# A nanobody against Immunity protein 26

A phenylalanine sits on one of the target's helices, with small alanines beside it, a lysine one turn along and a loop leading in. It is the landmark of our site on Immunity protein 26 from Hyphomicrobiales, of which this sequence may be a single domain.

The target: MKRSYPDSSVFLVPLKDGGFARGVVARTAPTGKLLLGYFFGPRLASQTDVDLSGLEPNDAVLSLRFGDLGLFKGLWRVVGKLPSWDPTKWPMPNAVRRDPLGKTKPILIRYDDNDPSKILSEEVLENDNDLPADGLAGYAFVEAKLSKLLA

The starting binder, a nanobody of 125 residues: DVQLVESGGGLVQPGGSLRLSCAASGRTISSYSNGWFRQAPGKAREFVVAIARDGTTFDAVSLEGRFTISRDNAKNTVYLQINSLRPEDTAVYYCASSWDDLFNDDIEYDGSYYWGQGTLVTVSS

Here is the predicted structure of the unmutated complex.
């Protein structure tokens, strides 16, 4: 089955208790199975006549690497593309792996600018920072997370 | 590396409750996401419930909220509370851990899951 959500695609994430959030595909790994996504409020009541304009990366409530299964299975419906697309305006974020008990130091993970599956470097940090947690998200986690963020 | 050992399975009556434990060794469970899967006889392994690295929980919609995951970081242990047990809940239950929050995703990332050996839950009909 052909994947039909290239970079710049806008899609809808169903939320718990109803409604939808908009997401944007910002990067795609060579396999097509691992993507960088930016996700936006507000919670939308309807899947029709969705506004695709005005989505800017700094307004996202969540950005992360995610598996494409929600899109591939049609659970997350693609509704169009951004009117203009410049991938350099949608950065590949760095991320940190942290030990919550503090037994090991945080590790900064840097990903390739164009391939969200490719780790370029791992660097032990002397001190923690405000960067997001490293990892790959499945659709159920993204749905749960967005539902809480947009409650 | 993480090693996971499930316990707490057994024979229970319909309507009963059961708590499964997953003791982890090697590394701290709070560095991973944790989840439970199950495999009934003759069926594929299916997702039950997970807790993400940030504490967010999510479950399979078909299970109607009867399954609750929790963690005790001091004991390095993950729990599955199963309520209102039904005969169709009969299965081998597996604990899993991952660096990622993928549990309800079909993507097989190389070496991303650590699995326990399973514990059998049997619900009498």
């Amino acid at each position: 089955m052909k994947r039909s959500y290239p970079d710049s695609s806008v899609f809808l994430v169903p939320l718990k208790d109803g409604g939808f959030a908009r997401g944007v595909v910002a990067r795609t790994a060579p396999t097509g199975k691992l993507l960088l996504g930016y996700f936006f409020g507000p919670r939308l009541a309807s899947q029709t006549d969705v506004d695709l304009s005005g989505l800017e990366p700094n307004d996202a409530v969540l950005s992360l690497r995610f598996g494409d299964l929600g899109l591939f299975k049609g659970l997350w419906r693609v509704v169009g593309k951004l009117p203009s697309w410049d991938p350099t305006k949608w950065p590949m974020p760095n991320a940190v792996r942290r030990d919550p008990l503090g037994k090991t130091k945080p590790i900064l993970i840097r990903y390739d600018d164009n391939d969200p599956s490719k780790i370029l470097s791992e660097e032990v940090l002397e001190n923690d920072n405000d960067l997001p947690a490293d990892g790959l998200a499945g659709y159920a986690f993204v749905e749960a997370k967005l539902s809480k963020l947009l409650a | 590396d993480v090693q996971l050992v499930e316990s707490g399975g057994g024979l229970v009556q319909p309507g009963g409750s059961l708590r499964l434990s997953c003791a982890a060794s090697g590394r701290t469970i709070s560095s991973y996401s944790n989840g439970w899967f199950r495999q009934a006889p003759g069926k594929a392994r299916e997702f039950v419930v997970a807790i993400a690295r940030d504490g967010t929980t999510f479950d399979a919609v078909s299970l109607e909220g009867r399954f609750t995951i929790s963690r005790d970081n001091a004991k390095n242990t993950v729990y599955l509370q199963i309520n209102s047990l039904r005969p169709e809940d009969t299965a081998v239950y597996y604990c899993a851990s991952s660096w990622d929050d993928l549990f309800n995703d079909d993507i097989e990332y190389d070496g991303s899951y650590y699995w326990g050996q399973g514990t059998l839950v049997t619900v009498s009909s």

Every structure we will see is computed, and every change in binding is a model's judgment of a predicted interface, with nothing measured. Numbering runs sequentially along each chain and follows no antibody scheme.

That phenylalanine is the target's Phe141. At the start, the binder's CDR2 gathers around it, CDR3 lies along the target's stretch from Leu136 to Phe141, and CDR1 rests on the target's Pro100 and Leu101. A script picks the mutations, and each design is built from and compared with the best so far, which we call the parent.

## CDR3 and the approach to the helix

We begin with two mutations in the binder's CDR3: valine in place of Leu102, which lies against the target's Leu136 and Ala137, and methionine in place of Asp106, which touches the target's Leu69. The modelled interface deteriorates sharply. No reliable pose emerges, so we have no new contacts to inspect and cannot divide the blame.

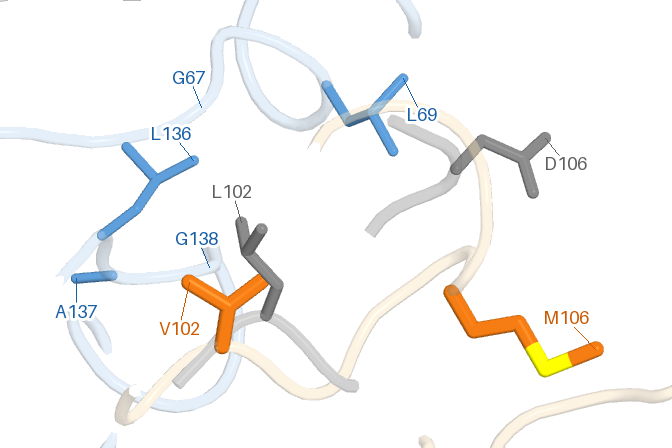
Valine in place of Leu102 and methionine in place of Asp106 near the target's Leu69, Leu136 and Ala137, with old side chains gray, new ones orange and target residues blue. In every panel, a dashed line is a polar contact in that particular model; the text counts only contacts that most of the models share.

Now take threonine in place of the binder's Arg53, which hydrogen-bonds to the backbone of the target's Asp134, together with glycine in place of Asn104, which rests on the target's Tyr139 and Ala140. Again the deterioration is severe, and the model cannot place the binder with confidence. Threonine is probably too short to make arginine's bond, but this design alone cannot single it out.

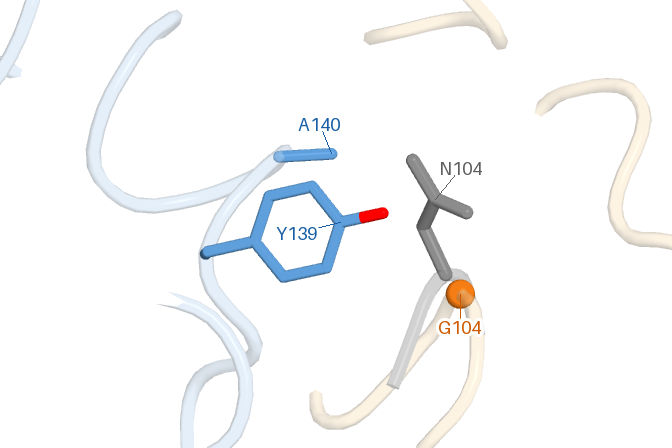
Glycine in place of Asn104, beside the target's Tyr139 and Ala140.

What about glycine in place of Asn104 by itself, removing only the side chain against Tyr139 and Ala140? The modelled interface improves, and this becomes the parent. Glycine just grazes Ala140, but the binder's Asp105 now lies against Tyr139 and hydrogen-bonds to its backbone, while the binder's Phe58 reaches the target's Ala144. Removing the side chain seems to let the loop settle against the helix. It also points to the loss of Arg53 as the trouble in the previous pair.

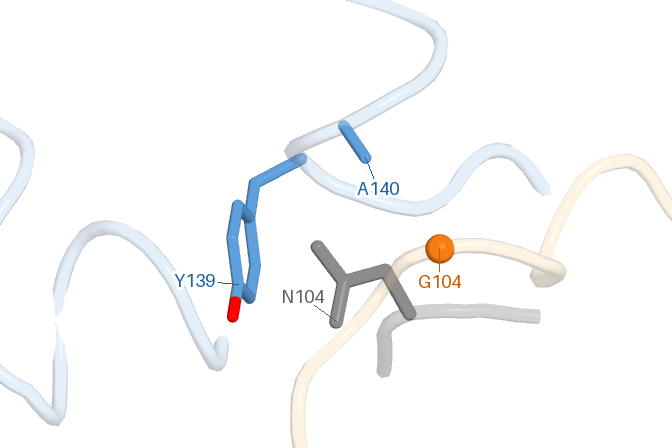
Glycine in place of Asn104 as a single mutation, with the target's Tyr139 and Ala140.

## The edge around the target's Arg97

Next come tyrosine in place of Ser31, a CDR1 residue that brushes the target's Asp99 and Pro100, and arginine in place of Trp99, a CDR3 residue with no lasting target contact. Together they improve the modelled interface, and both carry forward. Tyr31 lightly touches the target's Arg97 and Pro100, and the backbone of the binder's Arg99 hydrogen-bonds to Arg97. The binder's Asp100 gains a salt bridge to Arg97 and contact with Gly135. These gains plausibly outweigh two costs: the binder's Arg53 now sits near the like charge of Arg97, and Asp105 loses its hydrogen bond. Neither mutation can claim the credit alone.

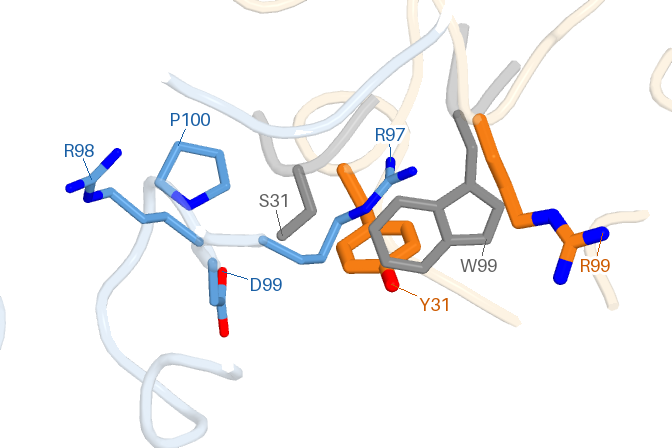
Tyrosine in place of Ser31 and arginine in place of Trp99, near the target's Arg97, Arg98, Asp99 and Pro100.

We then try histidine in place of the binder's Arg99, whose backbone holds that bond to Arg97. The modelled interface deteriorates. Histidine only skims the target's Asp134, and both the backbone bond and Asp100's salt bridge disappear. Any residue has a backbone, so arginine's side chain may matter through how it positions the loop.

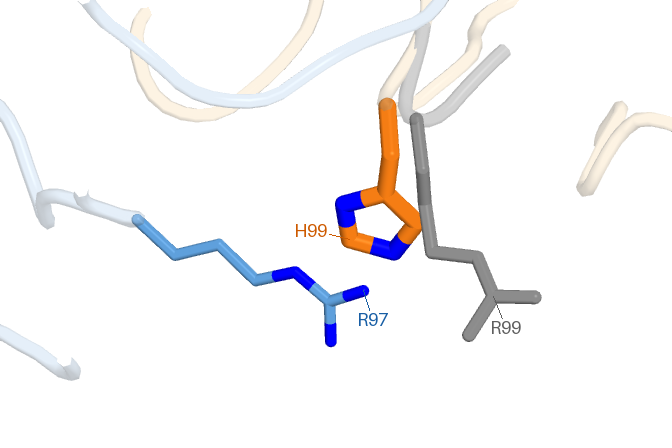
Histidine in place of Arg99, with the target's Arg97.

## Across the face of the helix

The binder's Asp105 lies against the target's Leu69 and Tyr139, and this design puts phenylalanine in its place. The result is a large deterioration of the modelled interface. The ring sits on the target's Gly67, Ala137 and Gly138 instead, and new contacts from the binder's Tyr31 and Phe47 do not compensate. Despite the hydrophobic neighbours, a small polar residue seems to suit the start of this helix, where exposed backbone amides favor an acidic partner.

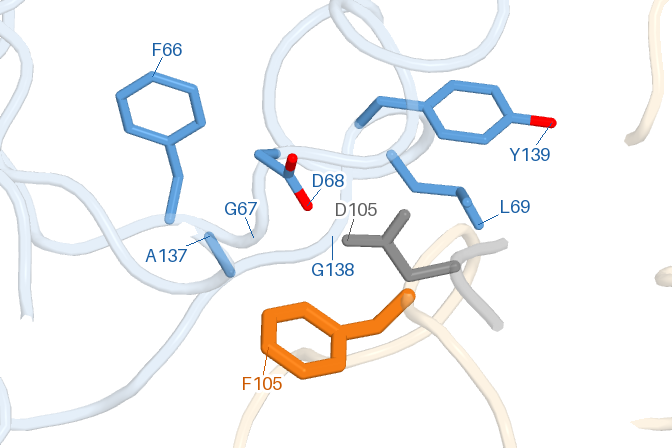
Phenylalanine in place of Asp105, among the target's Gly67, Leu69, Ala137, Gly138 and Tyr139.

Consider tyrosine in place of the binder's Asp101, which touches Phe141 and makes backbone-to-backbone hydrogen bonds with the target's Leu136 and Gly138. The modelled interface deteriorates badly, leaving no trustworthy pose. Such bonds need the chains to come very close, and that may depend on the size and charge of aspartate.

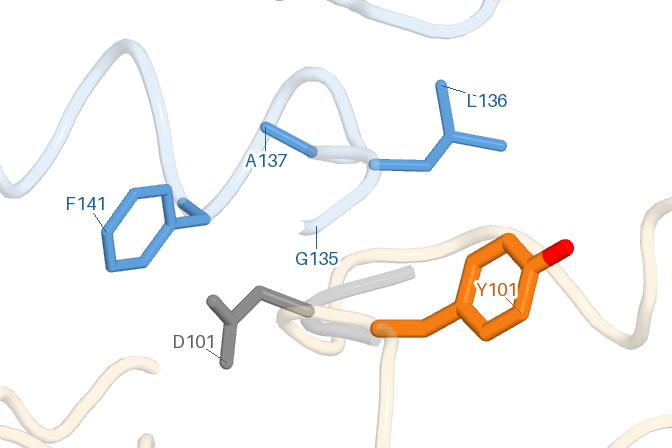
Tyrosine in place of Asp101, near the target's Gly135, Leu136, Ala137 and Phe141.

The binder's Asp106 makes only glancing contact with Leu69 in this parent. With phenylalanine in its place, the modelled interface deteriorates markedly. The ring finds no steady partner, and Arg99 and Asp100 both lose their bonds to the target's Arg97. Perhaps the aspartate helps shape CDR3, which would also fit the earlier design carrying methionine here.

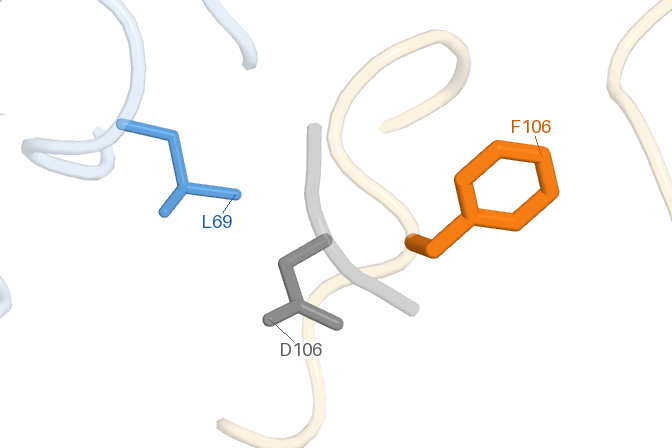
Phenylalanine in place of Asp106, with the target's Leu69.

Over in CDR2, we put leucine in place of Asp54, the salt-bridge partner of the target's Lys145. Here too the deterioration is large. Leucine makes no lasting contact, even with Phe141 nearby, and the same bonds to Arg97 vanish. The charge pair probably helps hold the whole binder in register.

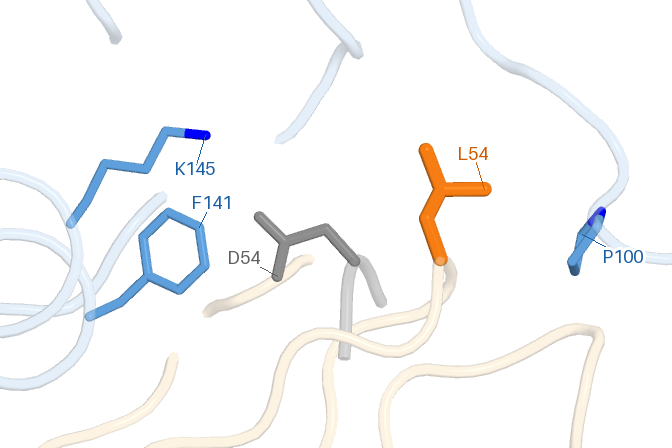
Leucine in place of Asp54, near the target's Pro100, Phe141 and Lys145.

Back in CDR3, one design combines threonine in place of Asp101, the residue bonded to the Leu136 and Gly138 backbone, with valine in place of Asp105, the neighbour of Leu69 and Tyr139. The modelled interface deteriorates steeply, and no dependable pose is found. We cannot separate the two, but with small replacements also faring poorly, bulk may not be the whole explanation for the aromatic results. The acidic groups themselves may matter.

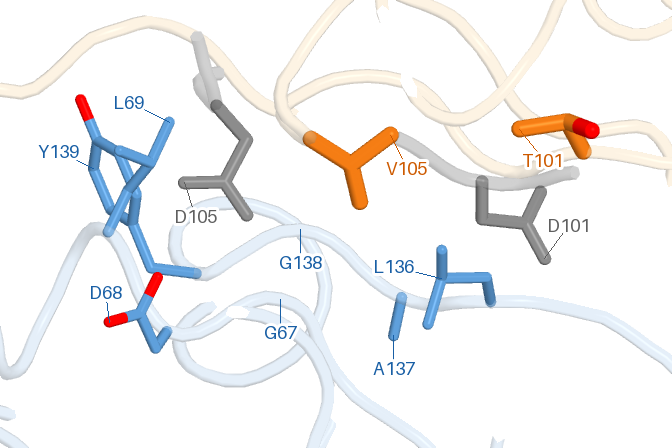
Threonine in place of Asp101 and valine in place of Asp105, near the target's Leu69 and its stretch from Leu136 to Tyr139.

The binder's Phe58 covers the target's Ala140, Phe141 and Ala144. Put methionine in its place, and the modelled interface holds about level, so the parent stays. Methionine keeps Ala140 and Phe141 but loses Ala144, while Tyr31 picks up contacts with the target's Asp99, Pro100 and Leu101. This patch appears to accept a flexible hydrophobic chain about as readily as a ring.

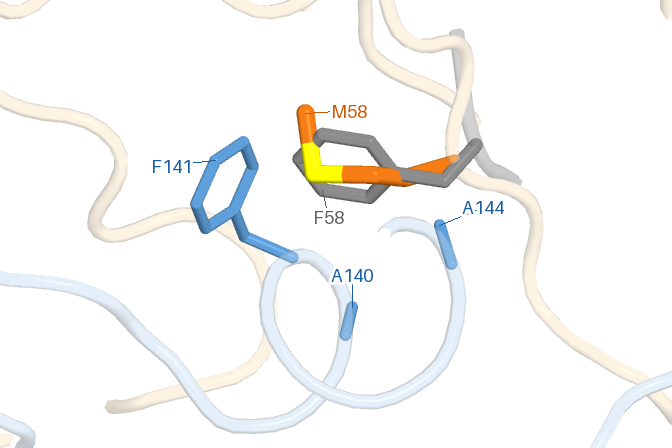
Methionine in place of Phe58, against the target's Ala140, Phe141 and Ala144.

## CDR3 and its surroundings

Now we have asparagine in place of the binder's Leu102, which leans on the target's Leu136. The modelled interface improves, giving us a new parent. Asparagine barely meets Leu136 and Gly138, yet Asp105 regains its hydrogen bond to the Tyr139 backbone, and Asp106 forms a salt bridge with the target's Lys73. The benefit looks indirect, perhaps because asparagine readily adopts the backbone angles of a turn.

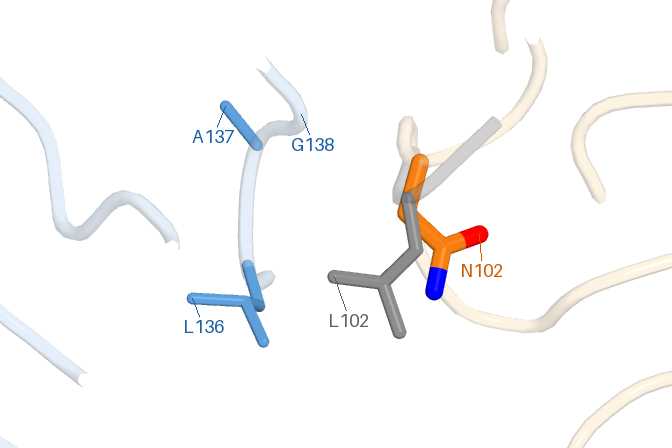
Asparagine in place of Leu102, beside the target's Leu136, Ala137 and Gly138.

The following design pairs asparagine in place of the binder's Arg99, with its backbone bond to Arg97, and glutamine in place of Gly104, which grazes Tyr139 and Ala140. The modelled interface deteriorates greatly. The binder shifts position, Asn99 has no steady contact, and Gln104 only brushes Gly138. The binder's Tyr31 leaves Arg97, and its Tyr109 meets the target's Lys33 and Asp68. Either mutation could be responsible, since one disturbs the Arg97 contact and the other restores bulk where removing it helped.

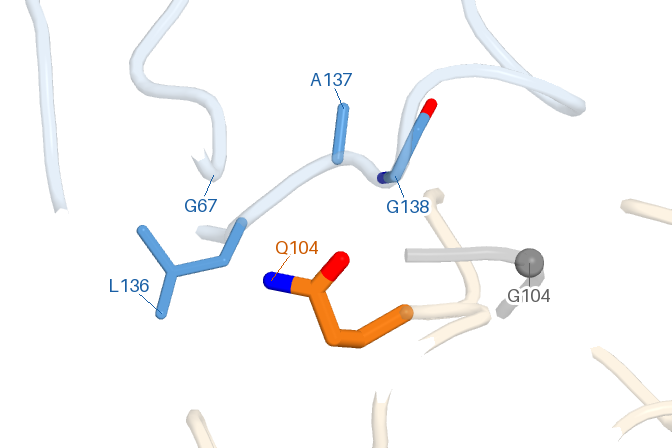
Glutamine in place of Gly104 near the target's Gly67, Leu136, Ala137 and Gly138, with the old binder laid onto the new pose.

Further along CDR3, we try proline in place of Ile107 and glutamate in place of Asp110, where neither old residue has a steady target contact. This improves the modelled interface, and both mutations join the parent. The new residues also stay off the target, and Asp106's salt bridge to Lys73 is lost, so the contacts do not explain the gain. Proline might stiffen the loop, but that is a guess.

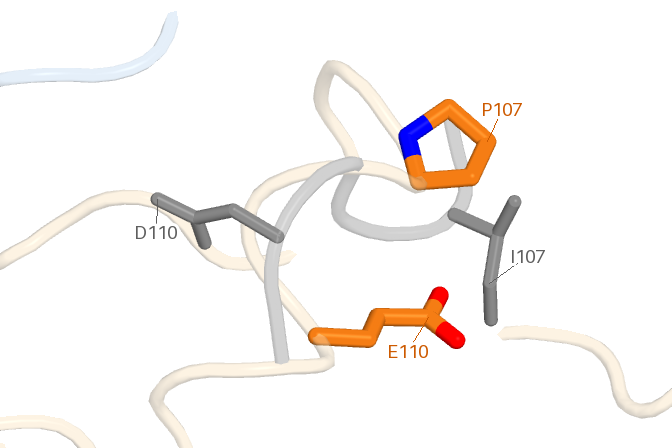
Proline in place of Ile107 and glutamate in place of Asp110, with no target residue close enough to draw.

## Where the loops meet Arg97 and Phe141

Asparagine in place of the binder's Asp100 keeps the shape and removes the charge. The aspartate pairs with the target's Arg97, touches Gly135 and Leu136, and hydrogen-bonds to the Leu136 backbone. The modelled interface deteriorates. Asparagine preserves the Leu136 contacts, but the salt bridge goes, and Tyr31 and Arg99 also let go of Arg97. The negative charge seems to organize this whole corner.

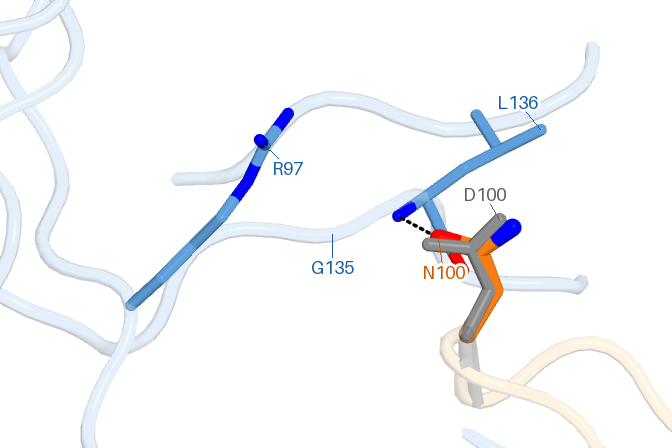
Asparagine in place of Asp100, with the target's Arg97, Gly135 and Leu136.

In CDR2, we take leucine in place of Asp54, the partner of Lys145, along with aspartate in place of Phe58, the cover over Ala140, Phe141 and Ala144. A severe deterioration of the modelled interface follows, with no credible pose. The leucine was already damaging alone, so the aspartate's share is unknown, although a charge on that hydrophobic patch is probably unwelcome.

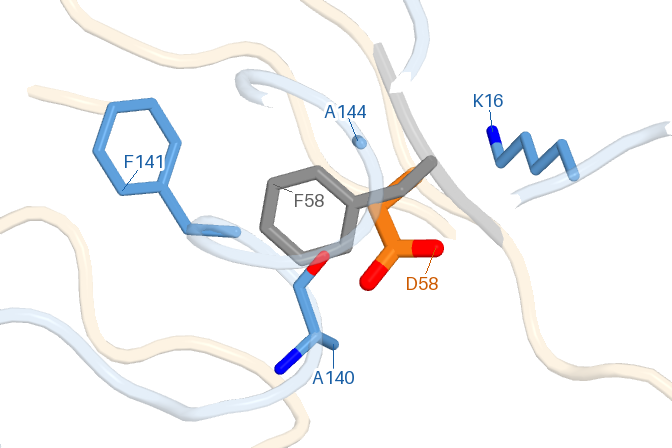
Aspartate in place of Phe58 near the target's Lys16, Ala140, Phe141 and Ala144, with the variant laid onto the earlier design's pose.

The binder's Tyr31 now lies along the target's Arg97, Arg98 and Asp99, while Pro107 has no steady target contact. With serine in place of Tyr31 and aspartate in place of Pro107, the modelled interface deteriorates. Serine only skims the target's Arg98, Asp99 and Pro100, and Asp107 finds no partner. Arg99 and Asp100 lose their bonds to Arg97, and gains elsewhere, including the return of the Lys73 salt bridge, do not make up for it. Tyrosine may brace this corner, though losing the proline could matter too.

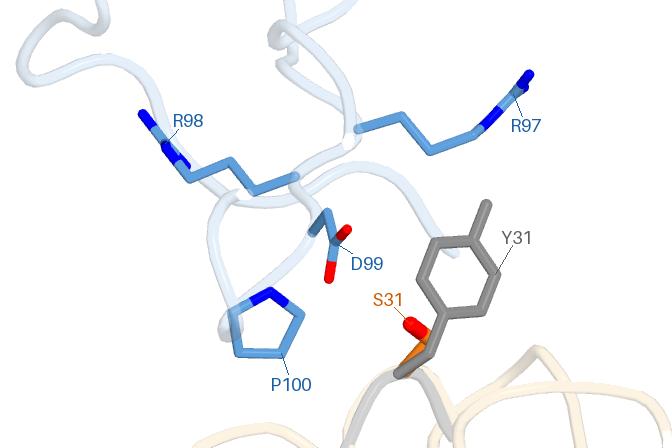
Serine in place of Tyr31, near the target's Arg97, Arg98, Asp99 and Pro100.

## The whole interface

The best design is the parent that gained proline and glutamate in CDR3. It differs from the start by Tyr31, Arg99, Asn102, Gly104, Pro107 and Glu110, and its modelled interface is confidently placed and greatly improved.

Its sequence: DVQLVESGGGLVQPGGSLRLSCAASGRTISYYSNGWFRQAPGKAREFVVAIARDGTTFDAVSLEGRFTISRDNAKNTVYLQINSLRPEDTAVYYCASSRDDNFGDDPEYEGSYYWGQGTLVTVSS

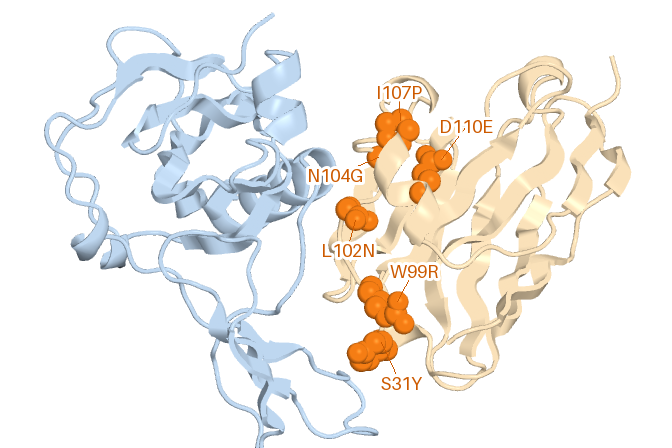
The final complex, with the target pale blue, the binder pale orange and the side chains that differ from the start as orange spheres.

So what does this target want? On its helix, the predictions favor hydrophobic cover over Ala140, Phe141 and Ala144, from phenylalanine or methionine at binder position 58, with Asp54 beside it to meet the target's Lys145. Along the target's stretch from Asp134 to Tyr139, they favor hydrogen bonds to the backbone, made by the binder's Arg53, Asp100, Asp101 and Asp105. At the target's Arg97, they favor the charge of the binder's Asp100, supported by Arg99 and probably Tyr31.

Within CDR3, they favor glycine at 104 and asparagine at 102, which seem to help their neighbours fit, while Pro107 and Glu110 are supported only as a pair. They argue against aromatic rings at binder positions 101, 105 and 106, and against removing the charge at 54 or 100. Even beside a hydrophobic target residue, trading an aspartate for a greasy side chain is predicted here to weaken binding.